Researcher: A lysine stands out on one helix of this target, a phage transcriptional regulator from Enterobacterales. What does our nanobody do with it?

Target: MKHPAVERAIQIAGSQKSLAVAIGRPQSLISSWLNCKKKVSAKSVPEIVDLTNGEVLAHELRPDLPRVFPAPKD

Starting nanobody: QVQLVESGGGLVQAGGSLRLSCAASGSILYTIKVGWYRQAPGKQRELVAVIFSNGKTDYADSVEGRSTISSDNAKNTVYLQLSSLKPEDTAVYYCNAYVQSSGGSRTFEFYWGQGTQVTVSS

In silico complex, binder last:
Amino acid sequence: MKHPAVERAIQIAGSQKSLAVAIGRPQSLISSWLNCKKKVSAKSVPEIVDLTNGEVLAHELRPDLPRVFPAPKD
Amino acid sequence: QVQLVESGGGLVQAGGSLRLSCAASGSILYTIKVGWYRQAPGKQRELVAVIFSNGKTDYADSVEGRSTISSDNAKNTVYLQLSSLKPEDTAVYYCNAYVQSSGGSRTFEFYWGQGTQVTVSS
């Protein structure tokens, strides 16, 4: 199973390597997030949100942490 | 509503240099990234270089050390400087951007330029 928010971030960046470079992480970690082998590092969540100008949202990257990364409200 | 226009291609001898330009026009609200791709006849299109809105850059292995991507946000233009050109760099070079336009939709879309031919003779 692929992580859909990570997959979208990869598509926006163009590749796993390009996403890794853009957020300063190893490509292997990007792969582990994509394949749901590890959870997205909390430190990287805001970096991905900023990179994508909010097209990928924090709560989508870590839905297990709703108090840390709440969904947007009106 | 967003157009990308490449320029700067041409014929150059091996070992030479070229600077490609990608000028963006239209109703642009935000640019996430601009990339350069190339496609030689009979081959798949491949990434050459990308620059992100945060200033980070990435390069394909085949051009690393021989290329520099940069941007001039005041001119809405991204440059690709190619040096130490080889015959295998011969291709049509395309600019690609992931951009939010100010039209009706909030979504980001990919835009492509028409391409500029780079030909490197031995």

Modeller: That is target Lys17, numbering each chain sequentially rather than by antibody convention. It forms salt bridges with binder Asp58 and Asp61. Every structure and binding outcome here is computed, not measured. Each mutant is compared with the template, the best design so far.

Researcher: Binder Gln100, in CDR3, has no steady target contact. Would Gln100 to Arg strengthen the grip?

Modeller: Yes, predicted binding strengthens, so the template takes Arg100. It has no steady partner either, so contacts don't explain the gain.

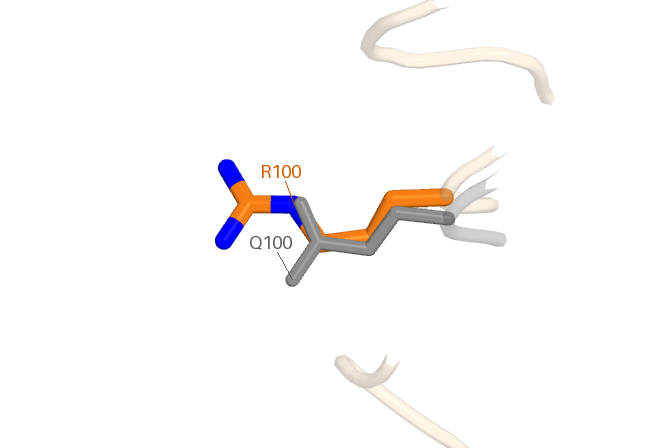
Gln100 to Arg, old side chain gray and new orange, with no target residue, otherwise blue, close enough to draw. Only one of the repeated predictions is pictured each time, with dashes for its possible hydrogen bonds; the discussion ignores those that don't recur across predictions.

Researcher: Phe52 in CDR2 rests against target Ala13, Ser18, Ala22 and Leu51. After Phe52 to Trp, how well does it bind?

Modeller: Probably far less well, with no reliable pose predicted. The larger indole may not fit this mostly nonpolar patch.

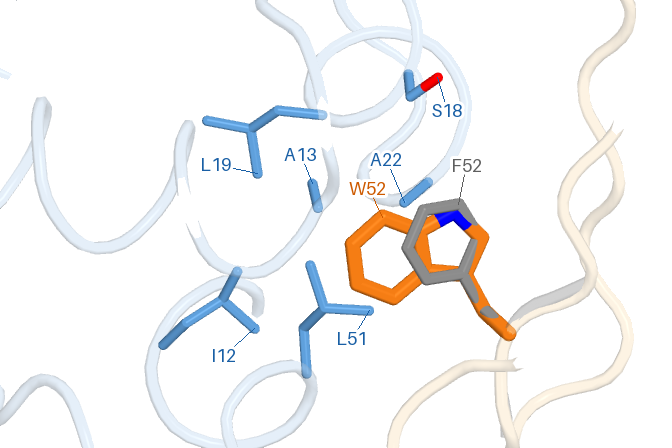
Phe52 to Trp, overlaid on the template's pose beside target Ala13, Ser18, Ala22 and Leu51.

Researcher: Lys33 in CDR1 grazes target Ile12, Ala13 and Gly14. Does Lys33 to Gly make a weaker binder?

Modeller: Yes, much weaker in the prediction, with no settled placement. Glycine removes the side chain and may also loosen the loop.

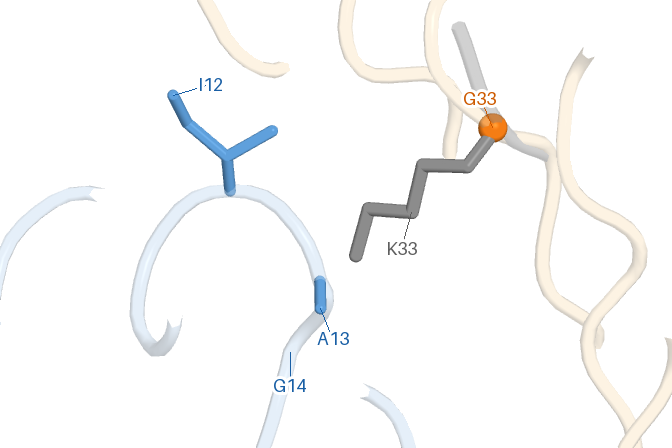
Lys33 to Gly, with target Ile12, Ala13 and Gly14.

Researcher: In CDR3, Tyr98 hydrogen-bonds to target Arg8 and Glu55 and touches Ile12, while Phe108 lies against target Asn53 and Glu55. Does Tyr98 to Asp with Phe108 to Trp reduce binding?

Modeller: Yes, modelled binding falls sharply and the pose is uncertain. Aspartate might repel target Glu55, but this mutant can't separate the two changes.

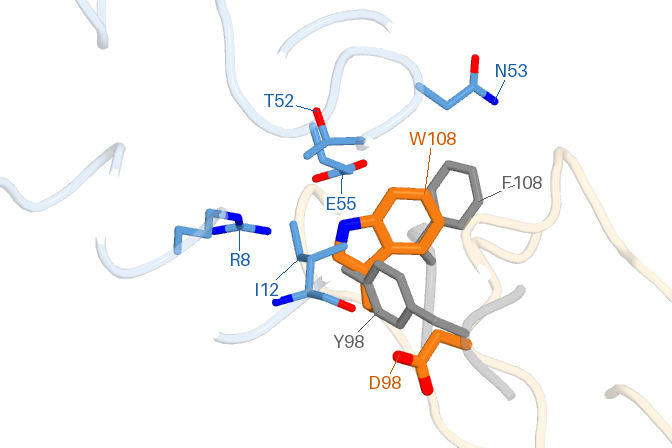
Tyr98 to Asp and Phe108 to Trp, near target Arg8, Ile12, Asn53 and Glu55.

Researcher: Asn54 in CDR2 hydrogen-bonds to the backbone of target Ala22. Could you tell me whether Asn54 to Phe weakens the binder?

Modeller: Yes, a weaker binder is predicted, without a dependable pose. A phenyl ring can't form that bond, which probably matters.

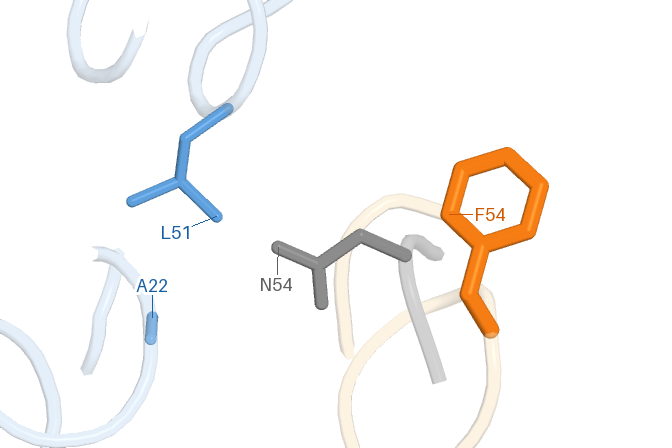
Asn54 to Phe, beside target Ala22 and Leu51.

Researcher: Ser53 in CDR2 lacks a steady target partner. Does Ser53 to Arg outperform the template?

Modeller: Yes, it is predicted to, and it is kept. Arg53 hydrogen-bonds to the backbone of target Asp50 and touches Leu51 and Asn53, so its reach likely helps. Binder Tyr30 and Arg100 gain hydrogen bonds to target Asn53, while binder Phe108 loses contact there.

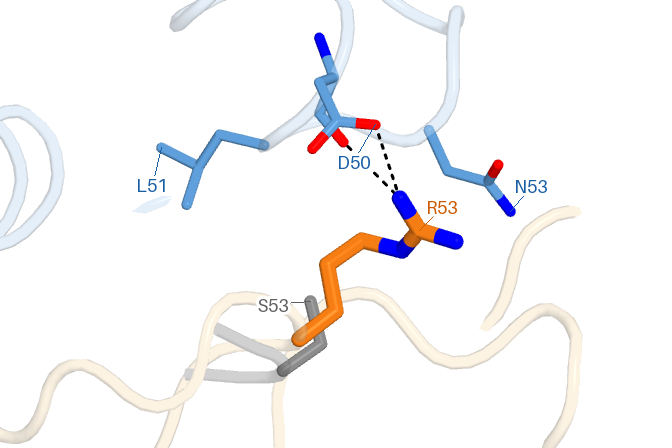
Ser53 to Arg, with target Asp50, Leu51 and Asn53.

Researcher: Binder Tyr98 still bonds to target Arg8 and Glu55 and leans on Ile12. Would Tyr98 to Arg tighten the grip?

Modeller: No, the predicted grip weakens greatly, and no clear pose emerges. A positive charge may be unwelcome beside target Arg8.

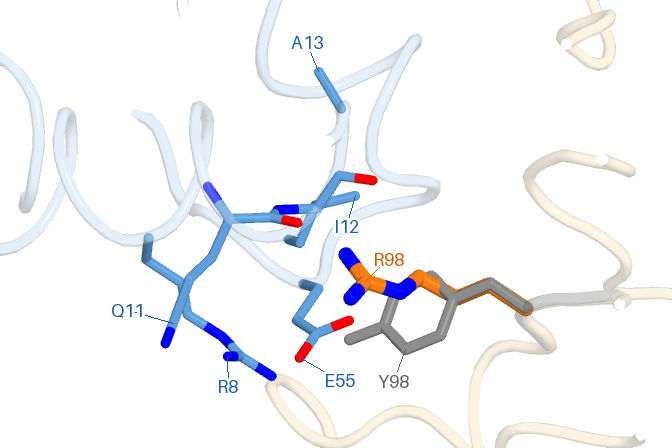
Tyr98 to Arg, overlaid on the template's pose near target Arg8, Ile12 and Glu55.

Researcher: Binder Lys33 now hydrogen-bonds to the backbone of target Ile12. How is binding after Lys33 to Tyr?

Modeller: Probably much poorer, and the predicted placement is unreliable. A rigid ring may not reach that backbone as flexible lysine does.

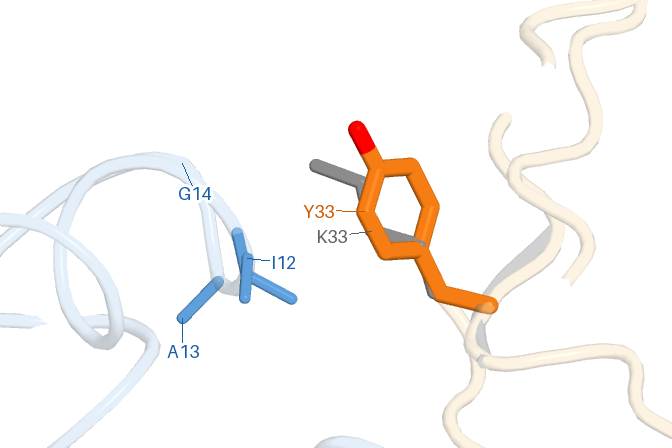
Lys33 to Tyr, overlaid on the template's pose beside target Ile12, Ala13 and Gly14.

Researcher: Does Tyr98 to Ala, at the binder's contact with target Arg8, Ile12 and Glu55, give a weaker binder?

Modeller: Yes, far weaker as modelled, with no trustworthy pose. Alanine adds no charge, suggesting that losing the ring and hydroxyl is itself costly.

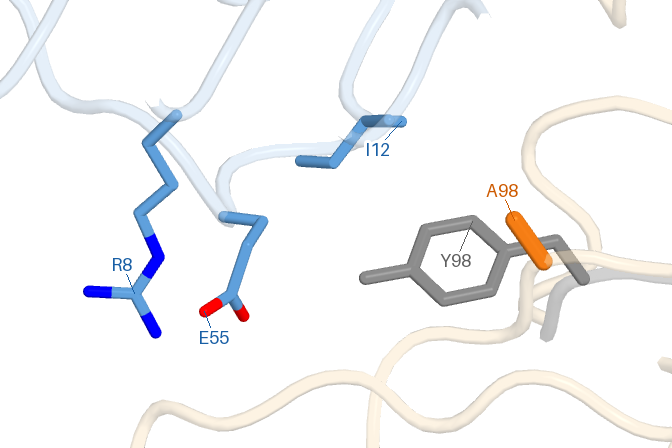
Tyr98 to Ala, with target Arg8, Ile12 and Glu55.

Researcher: The backbone of Tyr30 in CDR1 bonds to target Asn53. Does Tyr30 to Phe reduce binding when paired with Tyr98 to Arg, opposite target Arg8 and Glu55?

Modeller: Yes, predicted binding drops steeply, leaving the pose unresolved. Arg98 does that alone, so we learn little about Phe30.

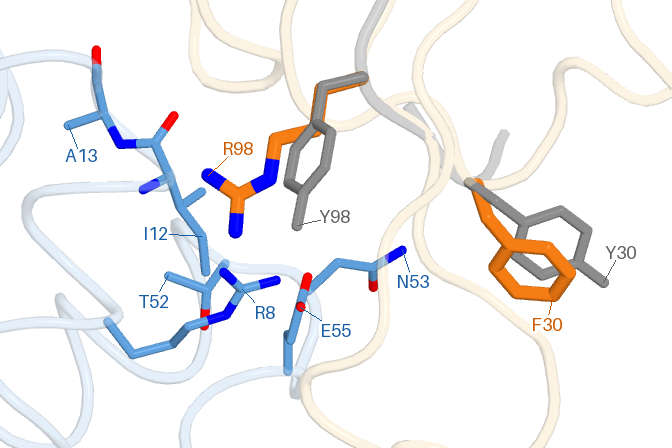
Tyr30 to Phe and Tyr98 to Arg, overlaid on the template's pose near target Arg8, Asn53 and Glu55.

Researcher: I wonder whether Phe52 to Met, where the binder's ring meets target Ala13, Ser18, Ala22 and Leu51, makes a weaker binder.

Modeller: Yes, a much weaker one is expected, with no firm placement. Since tryptophan also fares badly, this patch seems to need phenylalanine's shape as well as its hydrophobicity.

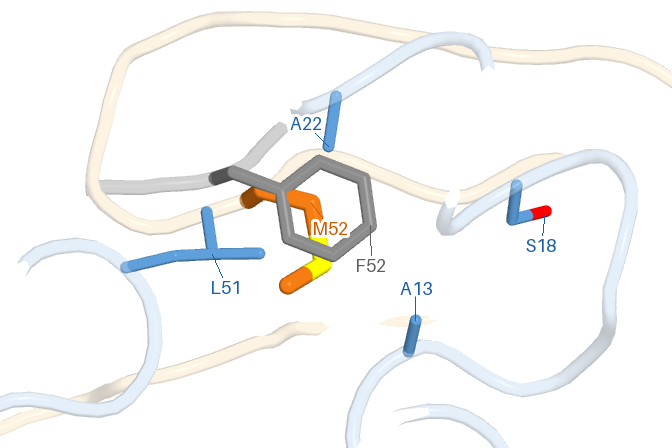
Phe52 to Met, among target Ala13, Ser18, Ala22 and Leu51.

Researcher: Binder Lys33 bonds to target Ile12, and Lys56 in CDR2 rests on target Ala22. Does Lys33 to Tyr with Lys56 to Arg beat the template?

Modeller: No, it is predicted to underperform badly, with an uncertain pose. Tyr33 alone could account for that.

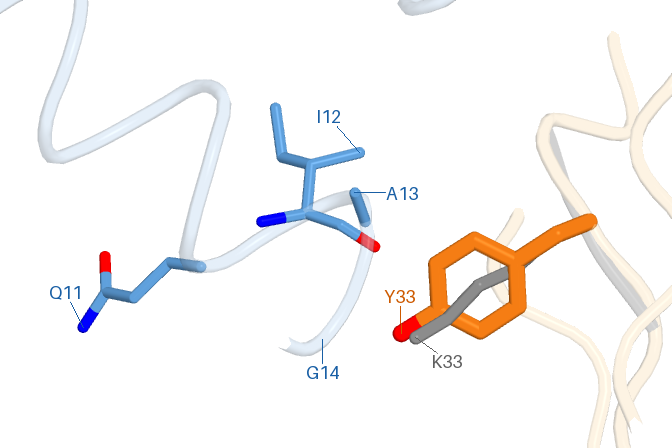
Lys33 to Tyr, overlaid on the template's pose near target Gln11, Ile12, Ala13 and Gly14.

Researcher: In CDR1, Tyr30 has its backbone bond to target Asn53, while Val34 has no steady contact. Would Tyr30 to Phe with Val34 to Ala strengthen the grip?

Modeller: Yes, computed binding strengthens, and both join the template. Binder Phe30 and Phe108 now lie against target Asn53, and binder Lys33 against target Ala13. Ala34 finds no steady partner, and binder Arg53 loses its contacts. Better packing may help, but neither change can be credited alone.

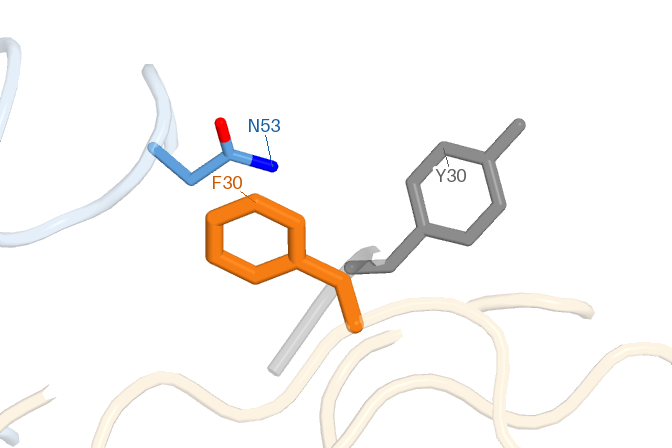
Tyr30 to Phe, beside target Asn53.

Researcher: Binder Lys56 still touches target Ala22, and Tyr98 meets target Arg8, Ile12 and Glu55. After Lys56 to Arg with Tyr98 to Arg, how well does it bind?

Modeller: Probably far less well, with no convincing pose predicted. Losing the tyrosine is likely enough to explain it.

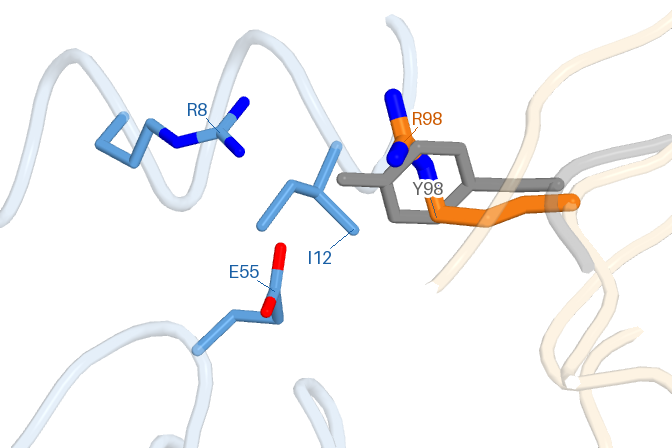
Tyr98 to Arg, overlaid on the template's pose beside target Arg8, Ile12 and Glu55.

Researcher: Does Lys56 to Arg alone, at that contact with target Ala22, weaken the binder?

Modeller: Yes, greatly, in the prediction. Arg56 keeps the contact and adds a hydrogen bond to Ala22's backbone, but binder Ile32 loses its packing against target Asn53, as does binder Asp58 against target Ser18. The bulkier tip may shift the interface, though the contacts hardly explain so large a drop.

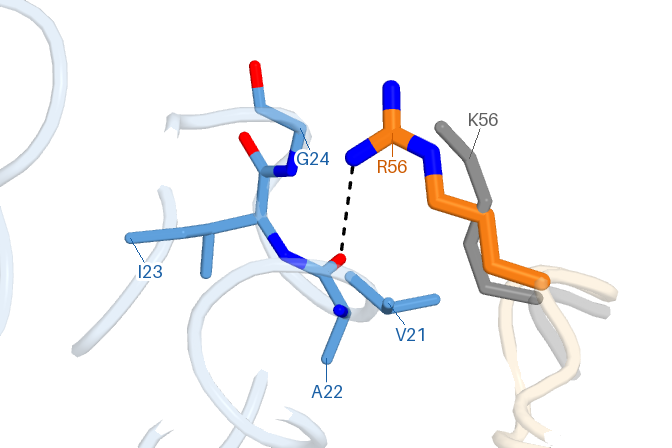
Lys56 to Arg, with target Val21, Ala22, Ile23 and Gly24.

Researcher: Binder Phe108 sits against target Asn53 and Glu55. Does Phe108 to Val reduce binding?

Modeller: Yes, modelled binding falls heavily, and the placement is doubtful. Valine is probably too short to cover that target loop.

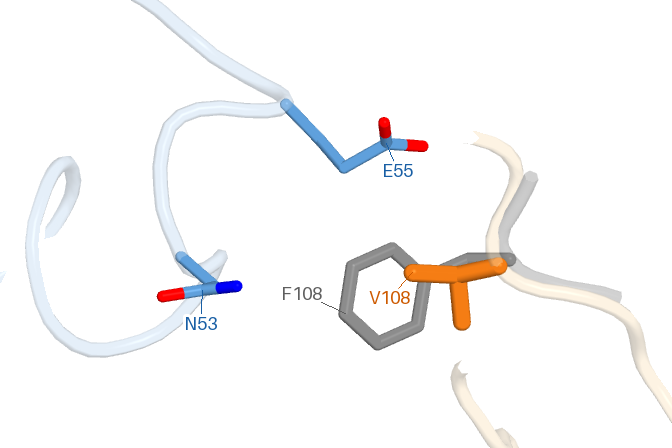
Phe108 to Val, overlaid on the template's pose near target Asn53 and Glu55.

Researcher: Might you tell me whether Tyr98 to Arg alone weakens this template, where the tyrosine still meets target Arg8, Ile12 and Glu55?

Modeller: Yes, it is predicted to be far weaker, again without a clear pose. The CDR1 changes apparently don't compensate for the lost tyrosine.

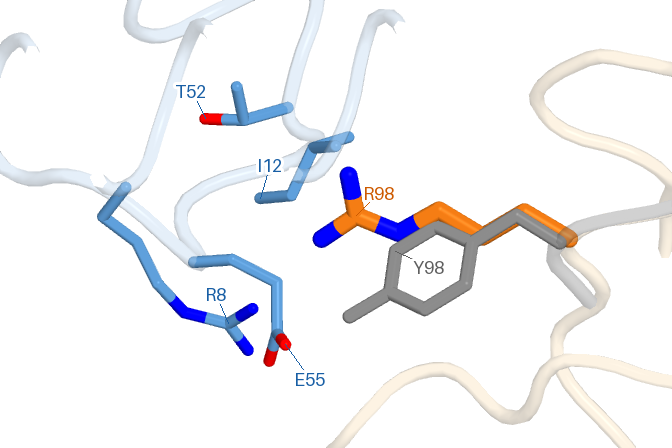
Tyr98 to Arg, overlaid on the template's pose near target Arg8, Ile12, Thr52 and Glu55.

Researcher: Phe110 in CDR3 only brushes target Gln11 and Ile12. Does Phe110 to Ile outperform the template?

Modeller: Yes, it is predicted to, and it is kept. Ile110 has no steady contact, but the backbone of binder Thr31 now bonds to target Asn53, and binder Arg53 gains a hydrogen bond and salt bridge with target Asp50. Binder Phe30 and Ile32 come away from target Asn53, and binder Tyr98 from target Ile12. The smaller side chain may let the loops resettle.

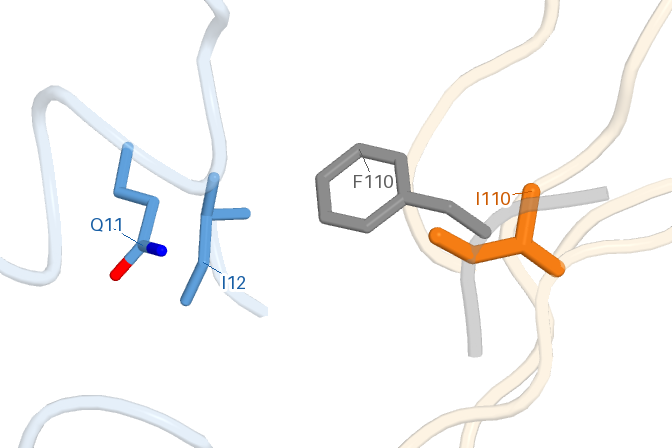
Phe110 to Ile, beside target Gln11 and Ile12.

Researcher: Which design is best overall?

Modeller: The one carrying Tyr30 to Phe, Val34 to Ala, Ser53 to Arg, Gln100 to Arg and Phe110 to Ile. It is predicted to bind far better than the start, with a confidently modelled interface.

Final nanobody: QVQLVESGGGLVQAGGSLRLSCAASGSILFTIKAGWYRQAPGKQRELVAVIFRNGKTDYADSVEGRSTISSDNAKNTVYLQLSSLKPEDTAVYYCNAYVRSSGGSRTFEIYWGQGTQVTVSS

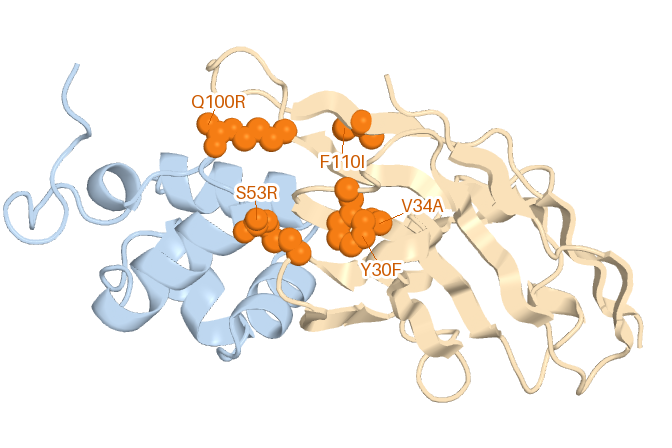
The whole final complex, target pale blue and binder pale orange, with side chains that differ from the start as orange spheres.

Researcher: What does this target want from a binder?

Modeller: The predictions favor binder Phe52 on the patch around target Ala13 and Leu51, with hydrogen-bond donors, binder Lys33 and Asn54, reaching the target's backbone. Binder Asp58 and Asp61 pair with target Lys17, though no mutant tests them. Long positive side chains appear to suit the acidic region: in the final model, binder Arg53, Arg100 and Arg106 pair with target Asp50, Glu55 and Glu60, respectively.

They also favor keeping the binder's Lys56, aromatic Phe108 and Tyr98, although that tyrosine is absent from the final contacts. The predicted gains come from positions with little side-chain contact to begin with. Avoid resizing residues already seated on the target, even through mild-looking changes such as Phe52 to Trp or Lys56 to Arg.